Seventeen changes to a minibinder against a thiamine-binding protein

The target is a thiamine-binding protein from Bacillota, and the sequence here may be only one domain of it. The binder is an 88-residue minibinder. Nothing described here was made or tested in a laboratory: the structures and the binding outcomes are all computed.

Target sequence: MMCGKNPEEHWLSCQLTFCPLGSETFLDEIEEALEIIRQSGLEYEIGSMSTIVKGPGSEVLALLERIAVTMDERGCRFSMPATLSNLCGLQ

The site on the target has two halves. One is a helix whose exposed face carries F26, L27, I30 and L34, with the acidic D28 and E31 among them. The other is the strand residues T17, F18 and C19, the loop residues P20, L21 and G22, and the nearby loop residues S48, M49 and S79.

Starting binder sequence: DGSFKLPIINDVENVDISEKELEEVIEASVEKARLIAKRLLKVEDEEPEPIYIASMKRIGKYIIVDLGLRLKDGRLVQTPVSVEVEEN

Structure prediction before any mutation:
């Protein structure tokens, strides 16, 4: 009774928040991180309290890496707490 | 008034700074959090009101403050912001 799509898929839900460190353009980096999520093809909700992403676990983890690599290439230091759960399909 | 006015409801980690620096960090954090909240919720005619600090954590020369803000219509926004403090 885990994920609802395919019993052989290992779905993850991820709640994350992205915080640029020491950037005078922090609004731009935040918007870029959100745009990466929007373009990921994964189910997502960008809410006022957090951002949630759901999908096959490997794709969720790859999204987190893509955000990190993108910010590293941009020279943006960041903190991005992320909570992973396999309790998908319930909410 | 020399005391911190926003309740802190979760964790405070590695935040060993003077009372004056703490006040400056909180003021700067509120300013940044309001900008983020206004961008995310696309509000133009309102200044979101800080109501609590969810957490404060130091990472190197930055203190990350996770702030809760309230809009006039009752919506809540919680977002982290970073403020640089003197380390060396």
């Amino acid at each position: 009774m885990m994920c609802g799509k395919n019993p052989e898929e290992h779905w993850l839900s991820c709640q994350l928040t992205f915080c640029p460190l020491g950037s005078e353009t922090f609004l731009d980096e935040i918007e870029e991180a959100l745009e990466i999520i929007r373009q990921s093809g994964l189910e997502y909700e960008i809410g006022s309290m957090s951002t949630i992403v759901k999908g096959p676990g490997s794709e969720v983890l790859a999204l987190l890496e893509r955000i990190a690599v993108t910010m590293d290439e941009r020279g943006c230091r960041f903190s991005m707490p992320a909570t992973l759960s396999n309790l998908c399909g319930l909410q | 008034d020399g005391s911190f006015k926003l309740p802190i409801i979760n964790d405070v980690e590695n935040v060993d700074i003077s009372e004056k620096e703490l006040e400056e960090v909180i003021e700067a954090s509120v300013e940044k959090a309001r900008l983020i909240a206004k961008r995310l919720l696309k509000v133009e005619d309102e200044e979101p009101e800080p109501i609590y600090i969810a957490s404060m954590k130091r990472i190197g020369k930055y203190i990350i403050v996770d702030l809760g803000l309230r809009l006039k219509d009752g919506r809540l926004v919680q977002t982290p912001v970073s403020v640089e403090v003197e380390e060396n």

In the starting model, the binder's first helix lies against the target's helix: K32 and I36 pack on F26, I36 also reaches L27 and I30, and R39 covers L27 and E31. The binder's strands cover the rest. Y62 and I64 meet L21, L76 and Q78 form backbone hydrogen bonds to S48, P80 packs on T17 and C19, and the S82 side chain hydrogen-bonds to the backbone of P20.

The first variant combines R39E on helix 1 with L76D and S82I on strand 3. It is a far poorer predicted binder than the starting design, which stays the best design so far. The model finds no reliable placement for the three new residues, so the old contacts cannot be assumed to survive. A likely contributor is charge, since E39 would put an acid where arginine sat beside the target's E31, but the three replacements cannot be separated.

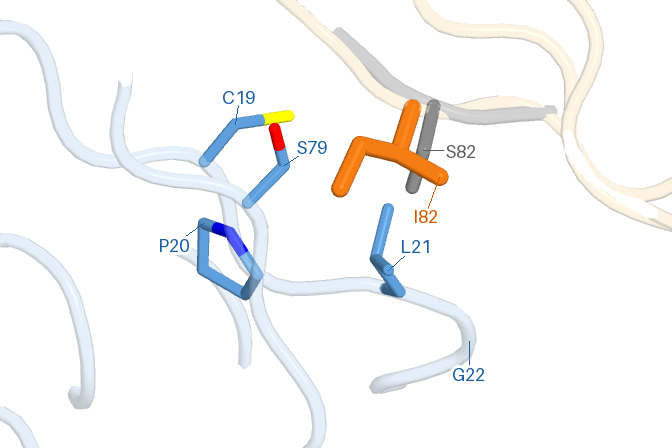
Close-up of S82I, with the variant laid onto the earlier design's pose; the old side chain is gray, the new one orange, and target residues C19, P20, L21, G22 and S79 blue. Throughout, dashed lines are the polar contacts of just the one model drawn; the description keeps to bonds found in a majority of the models.

Next comes D16N alone, in the loop before helix 1. It leaves predicted binding essentially unchanged and is not carried forward. Neither the aspartate nor the asparagine has a lasting contact with the target, which probably explains why losing the charge matters so little.

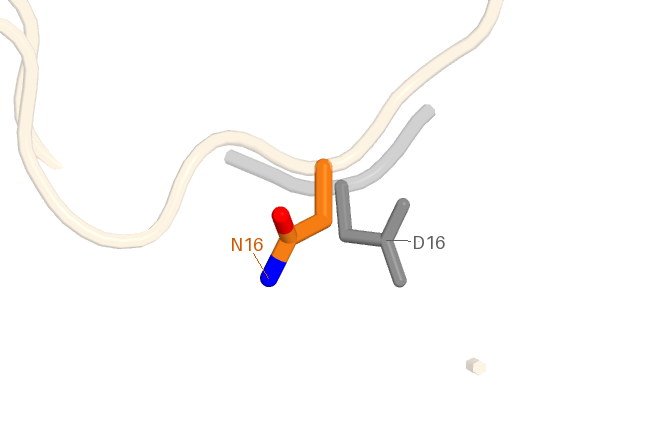
Close-up of D16N, where no target residue is close enough to be drawn.

L35M on helix 1 is then paired with S82R on strand 3. The pair is predicted to weaken binding severely, and the starting design is kept. L35 only grazes F26 and L27, whereas S82 hydrogen-bonds to the backbone of P20 and packs on L21. Neither new side chain is placed with confidence. Arginine is much larger than serine and may not fit in its place, though L35M could share the blame.

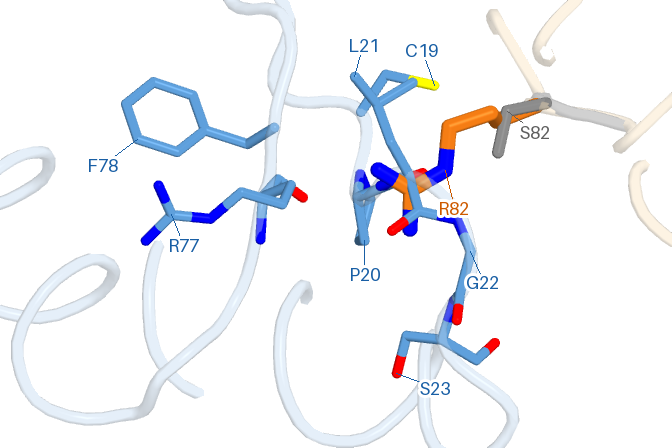
Close-up of S82R, with the variant laid onto the earlier design's pose, beside target residues C19, P20, L21, G22, S23, R77 and F78.

The following variant joins N10G, in a loop, with I64V on strand 2. It outperforms the starting design in silico and becomes the best design so far. Residue 10 does not touch the target before or after. At position 64 the packing moves from L21 to C19, perhaps because valine is the smaller side chain, but the gain belongs to the pair.

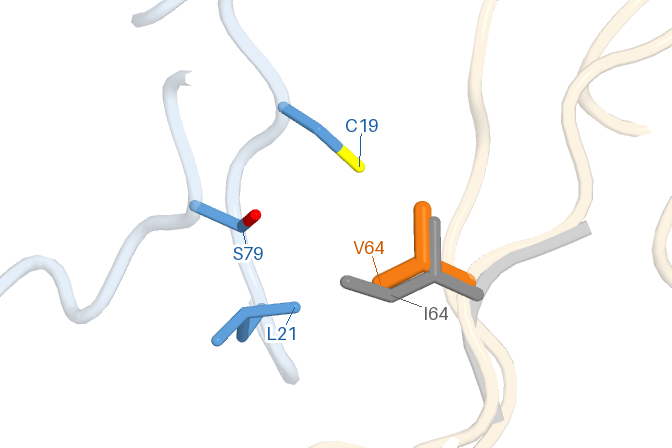
Close-up of I64V beside target residues C19, L21 and S79.

Q78E, on strand 3, is tried by itself. It is computed to be favorable and is carried forward. E78 keeps its predecessor's contacts, a backbone-to-backbone hydrogen bond with S48 and packing on M49. Elsewhere, R39 of the binder gains a salt bridge with the target's D28, while L35 loses its packing on L27. These mixed shifts do not clearly account for the improvement.

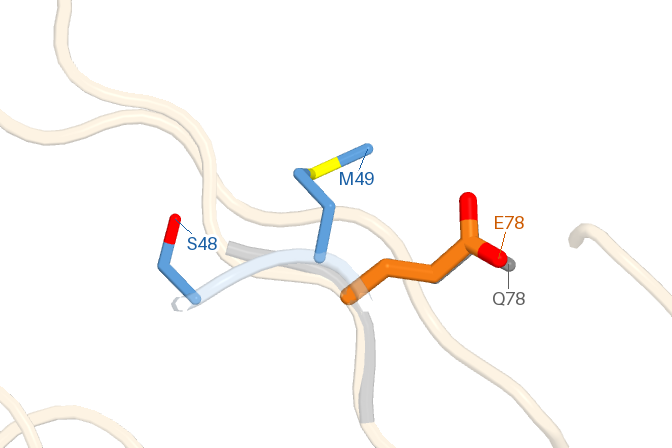
Close-up of Q78E beside target residues S48 and M49.

A28E, on helix 1, is also a single replacement. It is predicted to improve binding, so it joins the best design so far. Residue 28 has no steady contact with the target in either form. Nearby on the same helix, L35 now packs on L27 and L40 on L34, which fits a better result, but the contacts do not show how the glutamate would bring this about.

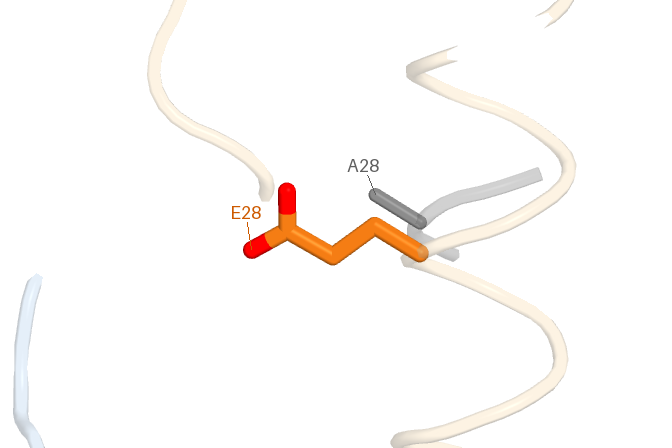
Close-up of A28E, where no target residue is close enough to be drawn.

K32L on helix 1 and P80A on strand 3 come together. They are predicted to impair binding badly, and the best design so far stands. L32 still packs on F26, as the lysine did. A80 holds on to C19 but loses T17, as might be expected of a smaller side chain. That loss looks modest beside so large a drop, so the contacts explain it only in part.

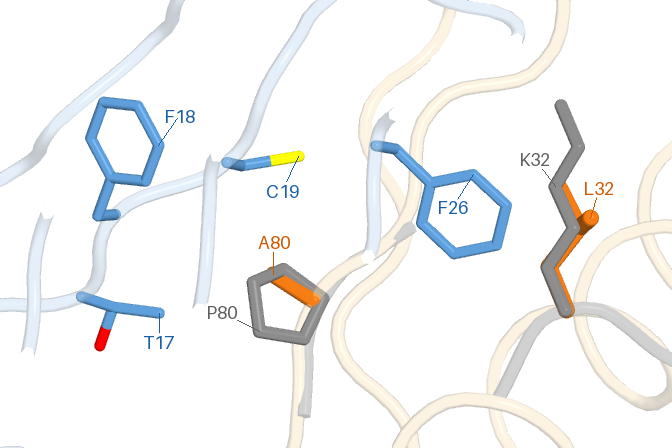
Close-up of P80A and K32L beside target residues T17, F18, C19 and F26.

The next variant pairs R39V on helix 1 with Y62M on strand 2. It underperforms the best design so far by a wide margin in silico and is dropped. R39 had been packing on L27 and E31 and forming salt bridges with D28 and E31. Uncharged valine keeps the packing but cannot make the salt bridges, a plausible reason for the fall. M62 still covers L21 and G22, while I36 loses L27 and L40 loses I30.

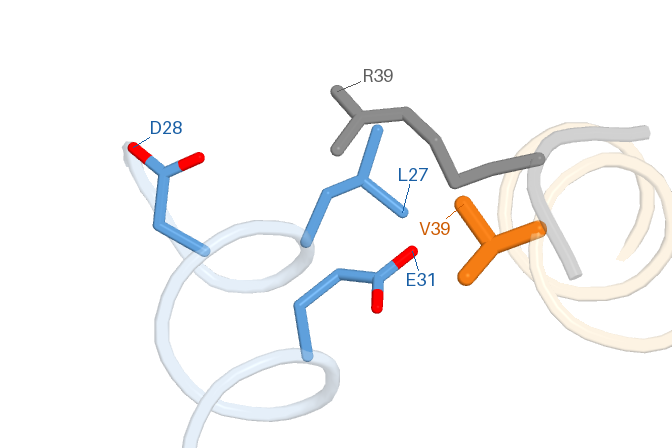
Close-up of R39V beside target residues L27, D28 and E31.

G2N changes a loop residue near the start of the chain. Its predicted binding is about equal to that of the best design so far, which is retained. Position 2 has no steady contact with the target with either residue, so a neutral result is unsurprising.

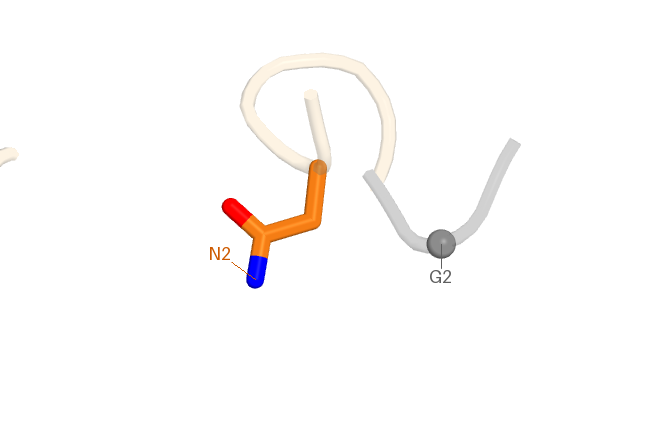
Close-up of G2N, with the old binder laid onto the new pose and no target residue close enough to be drawn.

R39W now goes in with Y62F. The pair is computed to be neither clearly favorable nor unfavorable, and the best design so far is unchanged. W39 gives up both salt bridges but spreads over L27, I30, E31 and L34, and F62 keeps the tyrosine's packing on L21 and G22. The broad aromatic surface of tryptophan may make up for the lost charge, even as L35 and L40 let go of some helix contacts.

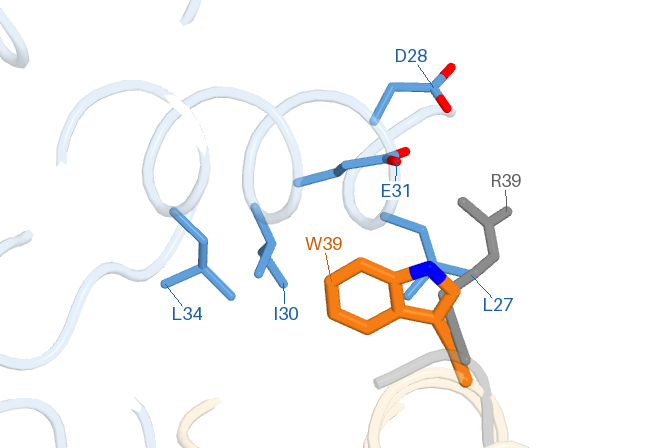
Close-up of R39W beside target residues L27, D28, I30, E31 and L34.

Three neighbors on strand 3 change at once: E78V, P80V and V81Y. The result is a far poorer predicted binder, and the earlier design is kept. Before the change, E78 pairs with S48 and packs on M49, P80 packs on T17 and C19, and V81 lies just within reach of C19. Afterward none of the three has a dependable position. Exchanging so much of one strand may disturb how it sits, but no single residue can be blamed.

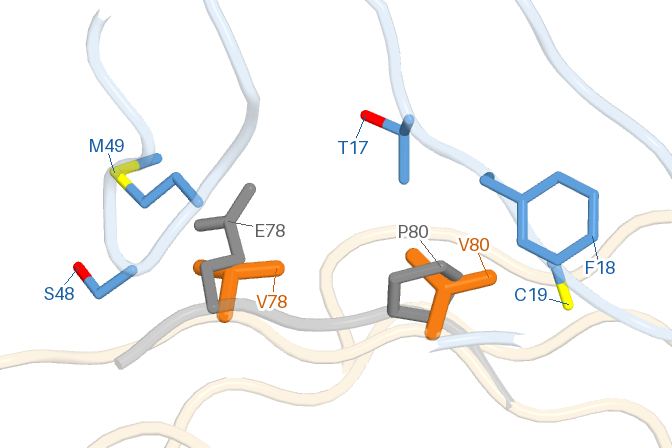
Close-up of P80V and E78V beside target residues T17, F18, C19, S48 and M49.

E27D, on helix 1, swaps one acid for a shorter one. Predicted binding holds level, and the replacement is not adopted. Neither residue has a steady contact with the target, and the charge is the same, so little reason for a change is apparent.

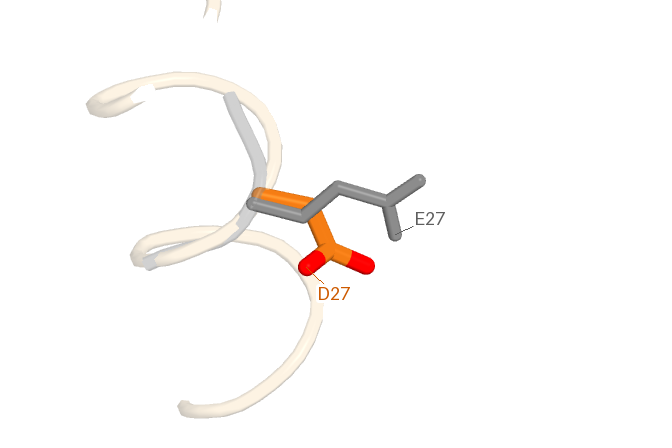
Close-up of E27D, where no target residue is close enough to be drawn.

K32P and R39Q on helix 1 are combined with V77F on strand 3. The variant is predicted to weaken binding, and the best design so far remains. P32 still packs on F26, and F77 packs on S48 more firmly than valine did. Q39 keeps L27 and hydrogen-bonds to its backbone, but loses E31 and both salt bridges. Losing the positive charge is one likely cost; proline, which tends to disrupt helices, may be another.

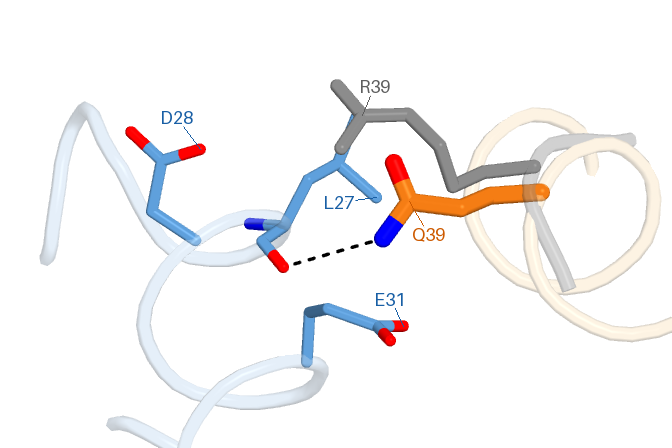
Close-up of R39Q beside target residues L27, D28 and E31.

L76M and S82G are both on strand 3. Together they are computed to be unfavorable, and neither is kept. M76 retains the backbone hydrogen bond to S48 but loses packing on M49. G82 has no side chain with which to replace serine's hydrogen bond to the P20 backbone, and it only skims C19, P20 and L21. That missing bond probably contributes, although L40 also loses I30 and L34.

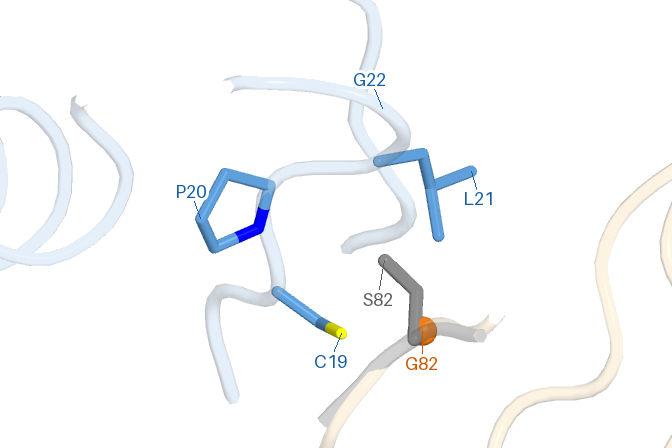
Close-up of S82G beside target residues C19, P20, L21 and G22.

L35F on helix 1 is paired with V81L on strand 3. The variant is predicted to bind far less well than the best design so far, which is kept. L35 packs on L27, and V81 makes only slight contact with C19. The model places neither replacement confidently. Phenylalanine's bulk may be hard to fit against the target's helix, but V81L is not ruled out as the cause.

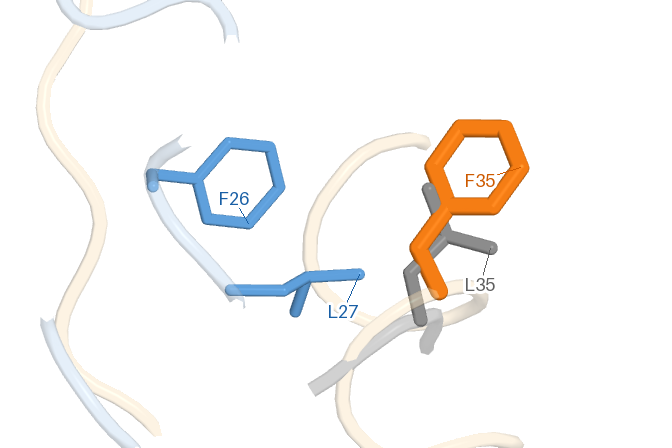
Close-up of L35F beside target residues F26 and L27.

I36V and R39K on helix 1 are joined by I59V on strand 1. This is a poorer predicted binder, and the best design so far holds. V36 still meets F26, L27 and I30, and V59 stays at the edge of L21 and S79, as isoleucine did. The visible change is at position 39, where lysine keeps its charge and its packing on L27 but loses E31 and the salt bridges. That may account for much of the drop.

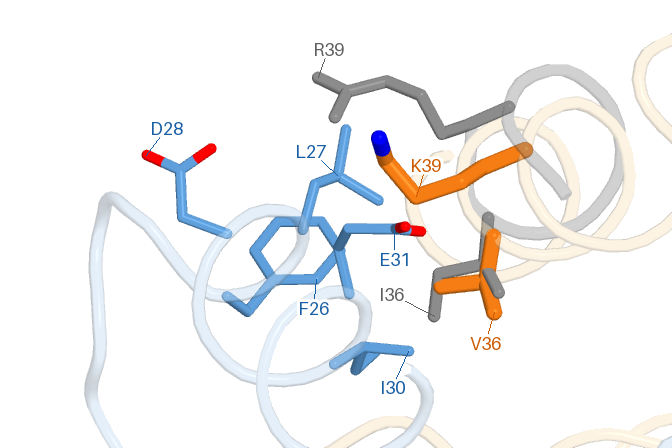
Close-up of I36V and R39K beside target residues F26, L27, D28, I30 and E31.

A37V on helix 1 is combined with L76R and V77A on strand 3. The variant is predicted to strengthen binding and becomes the best design so far. V37 has no steady contact with the target. R76 keeps the backbone hydrogen bond to S48 but loses packing on M49, while the smaller A77 now packs on S48, which valine only brushed. These contacts roughly balance, so they do not settle where the gain comes from.

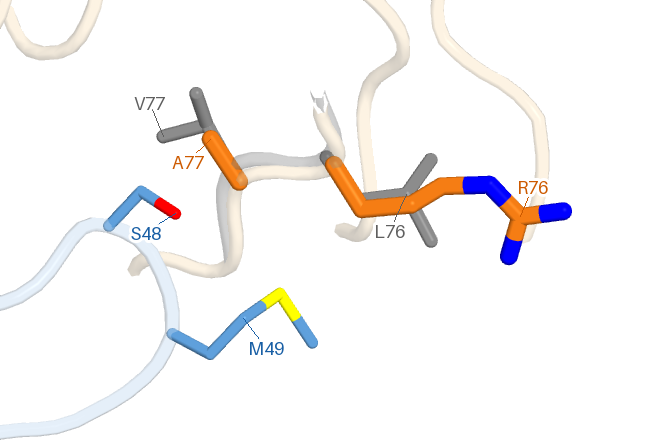
Close-up of L76R and V77A beside target residues S48 and M49.

This last variant is the best design overall, and it is predicted to bind far better than the starting one. It carries N10G, A28E, A37V, I64V, L76R, V77A and Q78E.

Final binder sequence: DGSFKLPIIGDVENVDISEKELEEVIEESVEKARLIVKRLLKVEDEEPEPIYIASMKRIGKYIVVDLGLRLKDGRRAETPVSVEVEEN

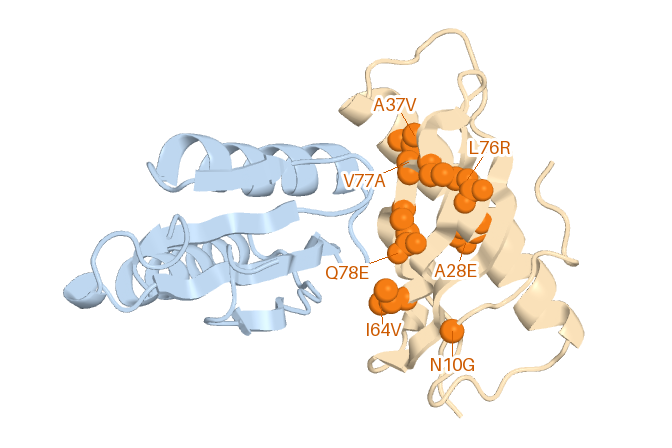
The whole final complex, with the target pale blue, the binder pale orange, and the side chains that differ from the start shown as orange spheres.

The predictions favor a binder that lays a helix along F26, L27, I30 and L34 and a strand along S48, M49 and the T17 to L21 stretch. On the helix, I36 and L40 supply the greasy contact, and L35 is best left alone, since both variants that change it fall far behind, each with a second replacement. Position 39 favors arginine, which can both pack on L27 and face the acids D28 and E31. Glutamate, valine, glutamine and lysine all appear in losing combinations there, and only tryptophan, paired with Y62F, holds level.

On the strands, position 62 seems to want a broad aromatic side chain over L21 and G22, and valine at 64 is acceptable. Serine at 82 looks valuable for its hydrogen bond to P20: isoleucine, arginine and glycine all come with losses, though never alone. Proline at 80 is likewise the safer choice over alanine or valine. Position 78 does well with glutamate, a gain seen in isolation, and arginine at 76 beside alanine at 77 is favored as part of a trio. Away from the contacts, D16N, G2N and E27D change almost nothing, yet A28E helps, so a residue that does not touch the target can still matter.